# Reading a minibinder's interface with a bacterial YCII-related domain-containing protein

Target sequence: MYILNISYSQAPAAVQPYIPSHGAWVKQHIDDGSFLFAGPKKSGLGGMILASAMPKPALLALLAGDSYVQADVADYQIAEFDCKIAARTLESLLSAA

Starting binder, 63 residues: SASSGDEITLAQFVRLFEMKRAGEELAPVYQERFERFLERQLPDPAERERVLAMLERLFRRQR

Backbone model:
Amino acid sequence: MYILNISYSQAPAAVQPYIPSHGAWVKQHIDDGSFLFAGPKKSGLGGMILASAMPKPALLALLAGDSYVQADVADYQIAEFDCKIAARTLESLLSAA
Amino acid sequence: SASSGDEITLAQFVRLFEMKRAGEELAPVYQERFERFLERQLPDPAERERVLAMLERLFRRQR
């Protein structure tokens, strides 16, 4: 699985034009199961996404479709991890052991 | 986020990919940074080829 930490790399005014297309792209991948949840950071200068398990080439190609990436207005920090312990309602996220 | 080192961001990598697709010849330092990003993210050469093919399809569909 992946934690995606999105940080604006430009002033918020430069990011504003891409917010609608970025939001639609996030929703598209929530709907197809690639993303599990997403939300804005409390700083107001980016967001967080939990991505499902997938091969890293597939993740990188998926992220290249984000308008924030294509316009170079945000940077992704990617943390890959295995879900080994989960709350009861999230047990479907547990990695095979 | 201009970099004088060997590292580039995902956004910078994608921009360099699009420049190469447009037929632009990259300066040697940027060509090296592009290749280094692939090697660091994807140690397996087969995976590097796979991501490049996926990106080509992505940008062809967005046109």

The site on this YCII-related protein is mostly helical. Target P57, A58, L60, A61, L63, A64, G65 and V69 form a largely nonpolar surface, flanked by K56, Q70, D72 and D75. The binder meets it mainly through helices 1 and 3.

Every structure and binding effect described here is computed, not measured. Each candidate is built from and compared with the reference, the best design so far, which is initially the starting binder.

## 1. V to L at position 51

Is V to L at position 51 worth synthesizing for tighter binding?

Result: No, it is predicted to bind far worse. Binder V51, in helix 3, rests against target P57. Leucine adds a carbon and branches farther from the backbone, but the candidate has no reliable placement on the target, so contacts cannot explain the loss.

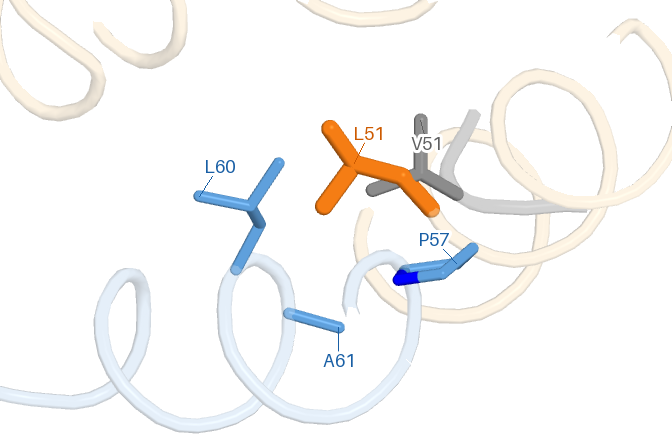
V to L at position 51, overlaid on the reference pose, with the old side chain gray, the new one orange and target P57, L60 and A61 blue. Throughout, dashed lines are the polar contacts of just the one model drawn; the text counts only contacts that most of the models share.

## 2. M to R at position 54

What happens when the binder carries M to R at position 54?

Result: Predicted binding deteriorates sharply. Binder M54, in helix 3, covers target A58 and A61, and with arginine no dependable complex emerges. These alanines probably suit a flexible nonpolar chain better than a charge they cannot compensate.

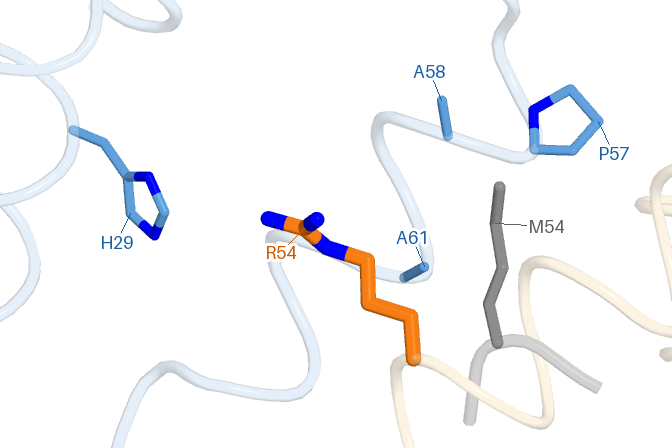
M to R at position 54, with target H29, P57, A58 and A61.

## 3. V to L at position 51, R to Q at position 63

Is pairing these changes harmful or helpful?

Result: Very harmful, by prediction. In the reference, binder V51 touches target P57, while the binder's terminal R63 has no lasting partner. As with L51 alone, the binding geometry is uncertain, so adding Q63 brings no evident rescue.

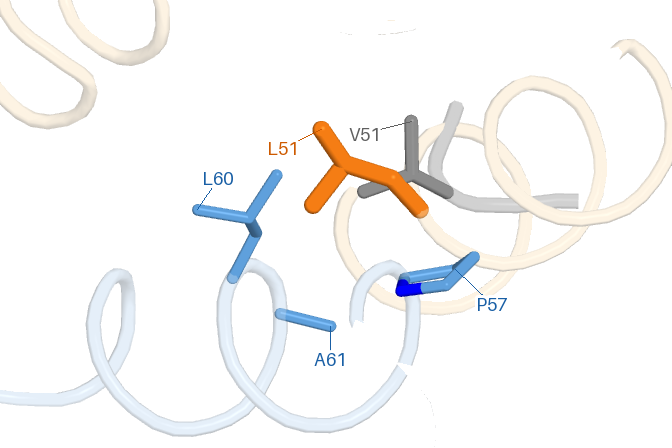
V to L at position 51, overlaid on the reference pose, with target P57, L60 and A61.

## 4. L to V at position 10

If I introduce L to V at position 10, does binding go down?

Result: Yes, predicted binding drops steeply. Binder L10, in helix 1, nestles against target L63 and V69. The shorter valine may fail to reach them, though the candidate's pose is too uncertain to confirm this.

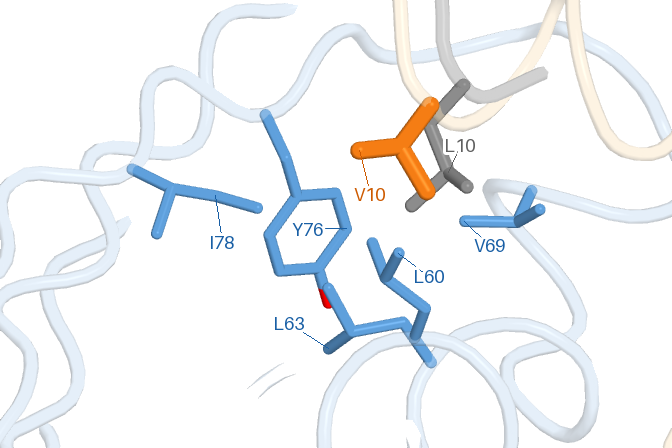
L to V at position 10, with target L60, L63, V69, Y76 and I78.

## 5. E to R at position 18, R to Q at position 63

Can I order this pair without worrying about losing binding?

Result: Yes, binding is predicted to improve greatly, and both changes enter the reference. Binder E18, in helix 1, has no stable contact, whereas R18 grazes target Q70. Binder position 63 stays unengaged. Replacing a negative charge with a positive one may suit the region near target D72, but the contacts explain little, and neither change is tested alone.

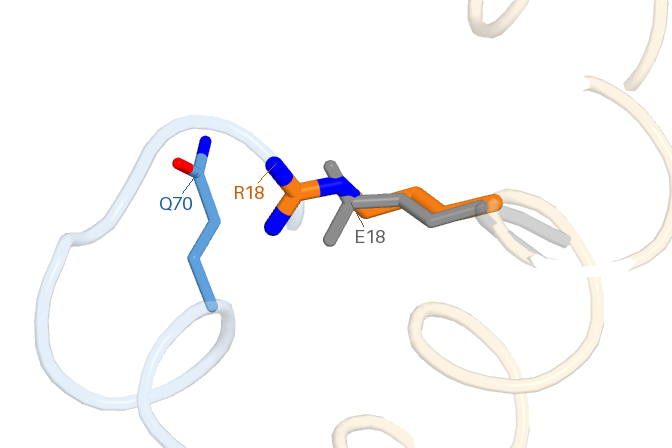
E to R at position 18, with target Q70.

## 6. R to A at position 18, Q to T at position 41

I'm thinking about these two changes. Worth it?

Result: Probably not; binding is predicted to fall a long way. Binder A18 loses the light touch on target Q70. In helix 2, T41 leans on target L60 instead of hydrogen bonding to target K56 as Q41 does. Binder Q62 gains a hydrogen bond to target Q70, while binder L55 leaves target A61. Either shortened side chain could be responsible.

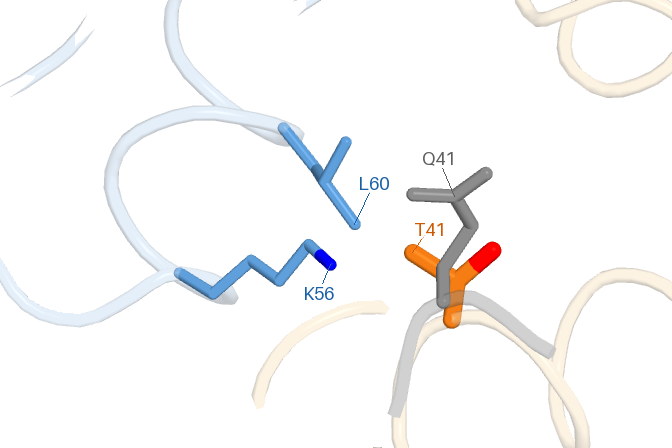
Q to T at position 41, with target K56 and L60.

## 7. M to R at position 54

On the current reference, is M to R at position 54 worth synthesizing?

Result: No, it is expected to bind far worse. Binder R54 keeps methionine's contact with target A61 but not A58, and binder L42 parts from target K56. As in candidate 2, a charge seems ill suited to this alanine patch.

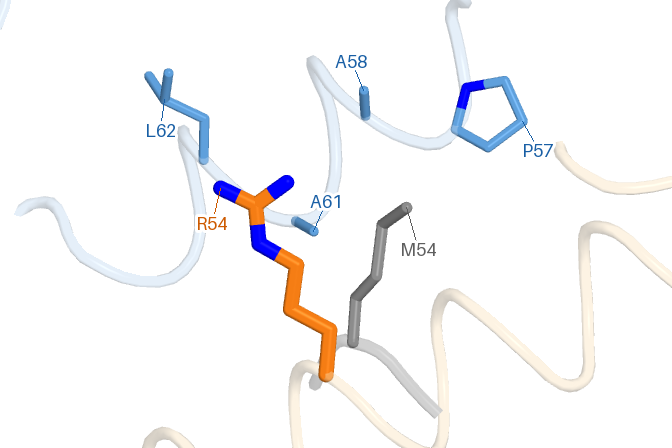
M to R at position 54, with target P57, A58, A61 and L62.

## 8. R to K at position 15, Q to M at position 41

What happens to binding when the binder carries both?

Result: Predicted binding deteriorates. Binder R15, in helix 1, forms a salt bridge with target D72 that the shorter lysine does not maintain, despite its matching charge. Binder M41 still hydrogen bonds to target K56, through backbone, and adds contact with target L60. The lost bridge is a plausible cause, but it is not isolated.

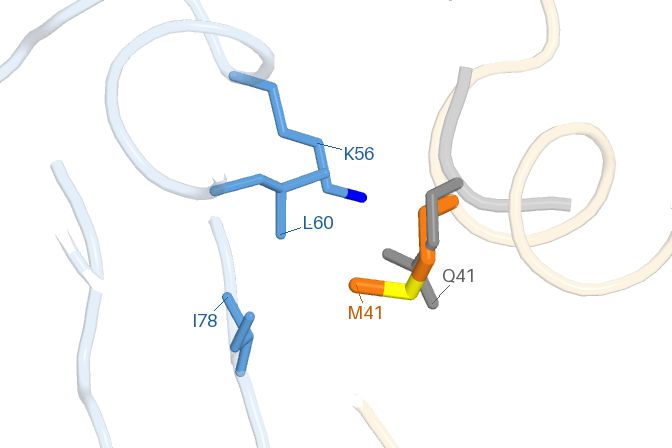
Q to M at position 41, with target K56, L60 and I78.

## 9. V to E at position 51

Is V to E at position 51 harmful or helpful?

Result: Severely harmful, in the model. Binder E51 still meets target P57, but the binder shifts. Its M54 moves from target A58 to P55 and P57, and its L10 picks up target Y76. Binder L42 loses target L60, and binder E47 loses target P57. The rearrangement may reflect the cost of burying a carboxylate against nonpolar surface.

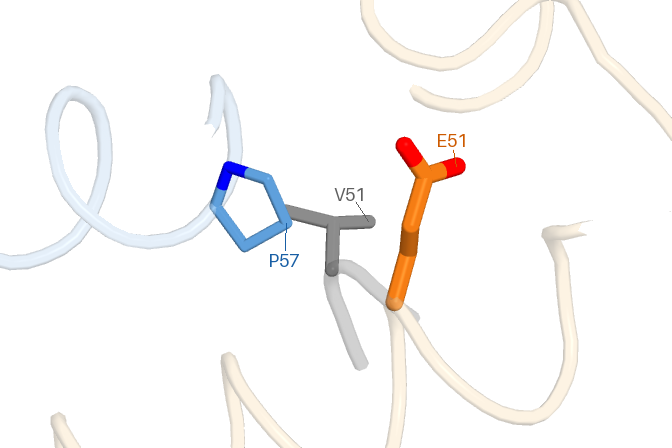
V to E at position 51, with target P57 and the reference binder overlaid on the new pose.

## 10. L to K at position 55

If I introduce L to K at position 55, does binding go down?

Result: Yes, computed binding drops heavily. Binder L55, in helix 3, sits against target A61, and the lysine candidate cannot be placed reliably. Alanine's methyl group probably offers nothing to replace the water that a buried amine must shed.

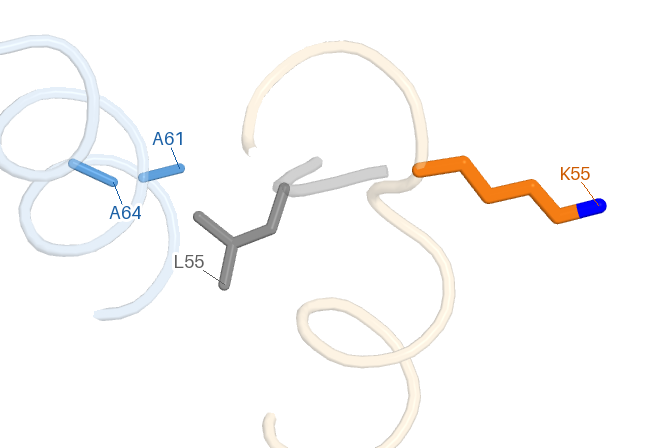
L to K at position 55, overlaid on the reference pose, with target A61 and A64.

## 11. M to Y at position 54, F to E at position 59

Can I order these together without losing binding?

Result: No, a large drop is predicted. In the reference's helix 3, M54 covers target A58 and A61, and F59 lies against target Q70. The candidate has no trustworthy pose. A rigid ring at 54, a charge replacing the ring at 59, or both could spoil the fit.

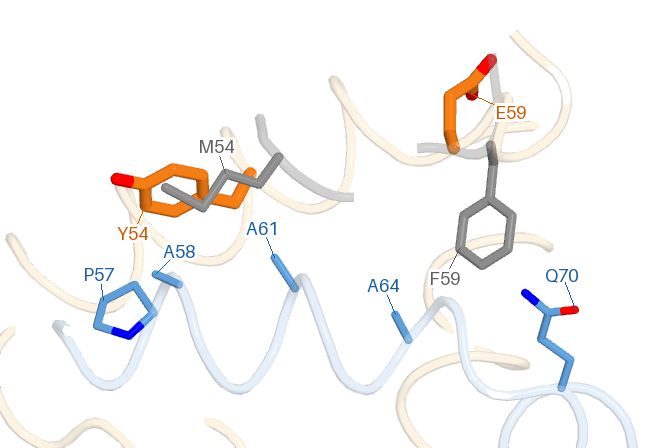
M to Y at position 54 and F to E at position 59, with target P57, A58, A61, A64 and Q70.

## 12. V to L at position 51

I'm considering V to L at position 51 on the current reference. Worth it?

Result: Probably, yes. A gain in binding is predicted, and L51 joins the reference. Where valine touches only target P57, leucine also reaches target L60 and A61, and binder M54 adds contact with P57. The same change fares badly in candidates 1 and 3, and the latter differs from this one only at position 18. Leucine's extra packing therefore seems to depend on having R18 in place of E18, though the contacts do not show why.

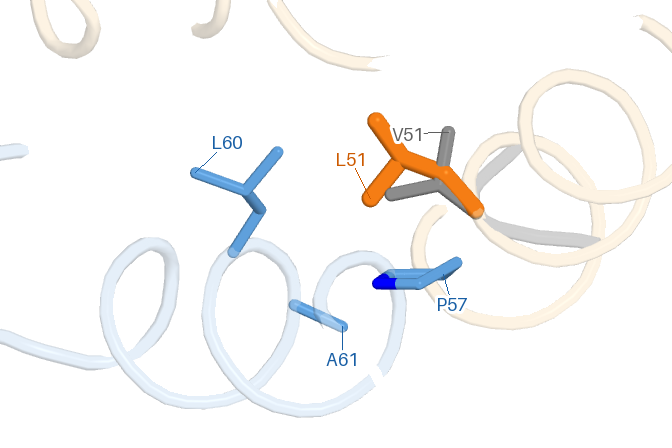
V to L at position 51, with target P57, L60 and A61.

## 13. L to Q at position 55

Is L to Q at position 55 worth making for tighter binding?

Result: No, predicted binding is much weaker. Binder L55 presses on target A61, whereas Q55 only skims target L60, A61 and A64. Binder R18 and R50 settle against target Q70 and P57, respectively, but binder F59 loses Q70. Together with candidate 10, this suggests that position 55 needs a nonpolar side chain.

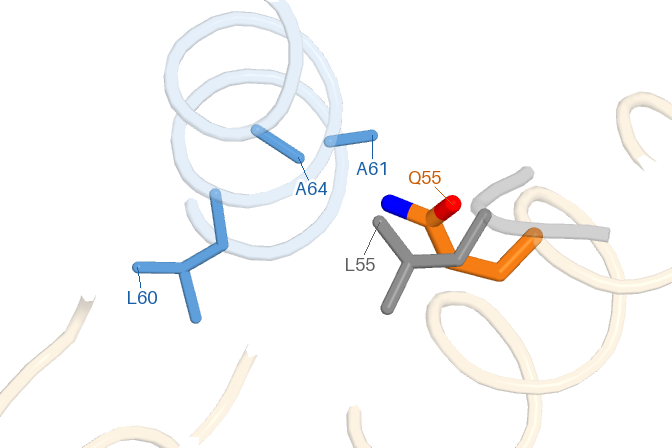
L to Q at position 55, with target L60, A61 and A64.

## 14. R to G at position 36, A to G at position 46

What happens when the binder carries both glycines?

Result: Predicted binding stays about level, and the reference stands. These positions, in binder helices 2 and 3, make no persistent target contact before or after. Glycine can loosen a helix, but no clear cost appears here.

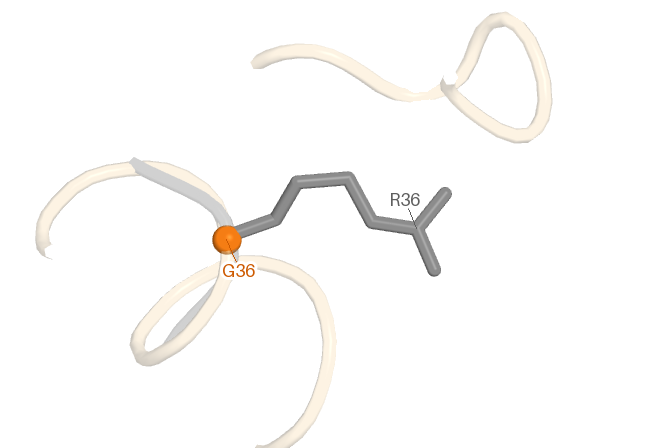
R to G at position 36, with no target residue near enough to draw.

## 15. R to W at position 18, F to L at position 59

Is this combination harmful or helpful?

Result: Harmful, according to the prediction. Binder R18 brushes target Q70 and binder F59 rests on it, but neither W18 nor L59 holds a target contact. Leaving Q70 uncovered may explain the decline, though each change's share is unknown.

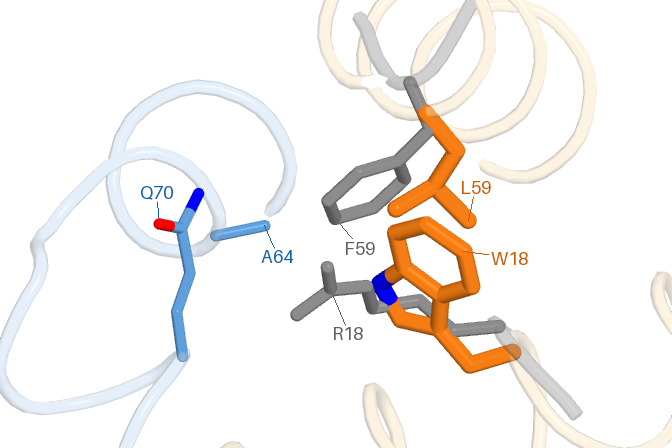
F to L at position 59 and R to W at position 18, with target A64 and Q70.

## 16. T to Y at position 9

If I introduce T to Y at position 9, does binding go down?

Result: Yes, a steep fall is predicted. Binder T9, in the loop before helix 1, fits against target D75, while Y9 only grazes target D75 and Y76. The ring may be too bulky to sit closely. Threonine can also cap the start of a helix, a role tyrosine fills poorly.

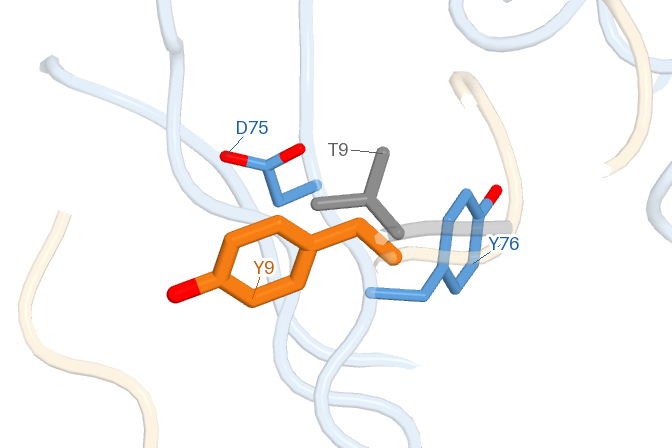
T to Y at position 9, with target D75 and Y76.

## 17. R to F at position 18

Can I order R to F at position 18 without losing binding?

Result: No, binding is expected to drop. Binder F18 lacks arginine's faint contact with target Q70, and binder F59 also comes away from Q70. This single change suggests that the long, charged arginine contributes more than its light contact implies.

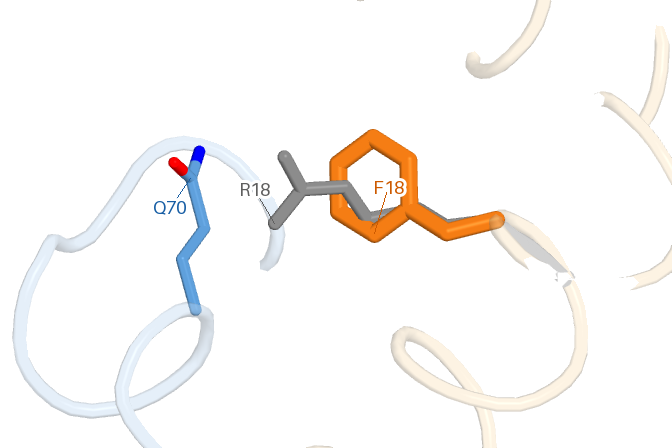
R to F at position 18, with target Q70.

## 18. S to P at position 4, R to E at position 57

I'm weighing these two changes. Worth it?

Result: Not for binding; little difference is expected, and the reference is kept. Binder position 4, in the opening loop, and position 57, in helix 3, hold no steady contact in either design. That probably explains why a proline and a charge reversal are tolerated.

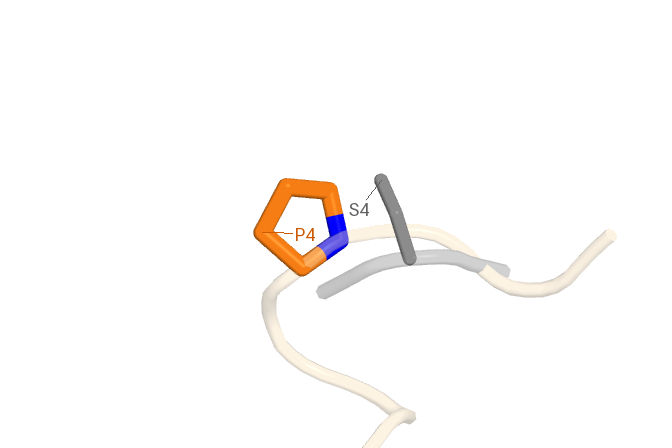
S to P at position 4, with no target residue near enough to draw.

## The best design and what the target wants

Candidate 12 ranks best overall, with a confidently modelled interface and far better predicted binding than the start. It carries E to R at position 18, V to L at position 51 and R to Q at position 63.

Its sequence: SASSGDEITLAQFVRLFRMKRAGEELAPVYQERFERFLERQLPDPAERERLLAMLERLFRRQQ

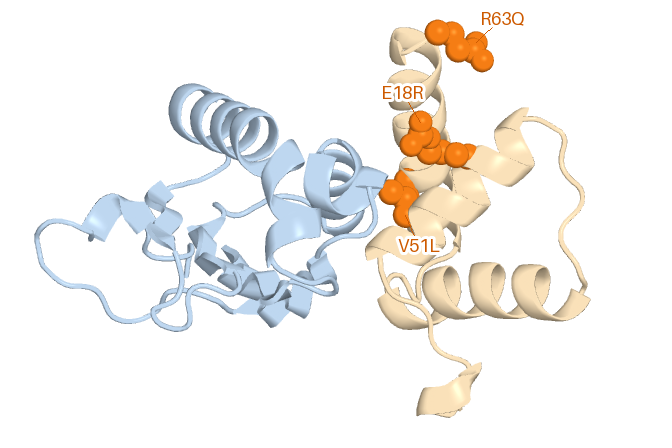
The whole final complex, with the target pale blue, the binder pale orange and the side chains that differ from the start as orange spheres.

The predictions favor a nonpolar center. Binder L10, A11 and V14 together cover target L63, A64 and V69, while binder L42, L51, M54, L55 and L58 cover target P57, A58, L60, A61 and A64. Leucine outranks valine at binder position 10, but at 51 it does so only with R18 present.

Around the rim, they favor compact binder T9 against target D75, binder R15 bridging to target D72, binder Q41 hydrogen bonding to target K56, and binder R18 and F59 near target Q70. Positions 15, 41 and 59 are tested only in paired changes, so those preferences are less certain.

The predictions argue against glutamate at binder position 51, arginine at 54, lysine or glutamine at 55, and aromatic rings at 9 or 18. Binder positions 4, 36, 46 and 57, which lack steady target contacts, appear to leave more freedom.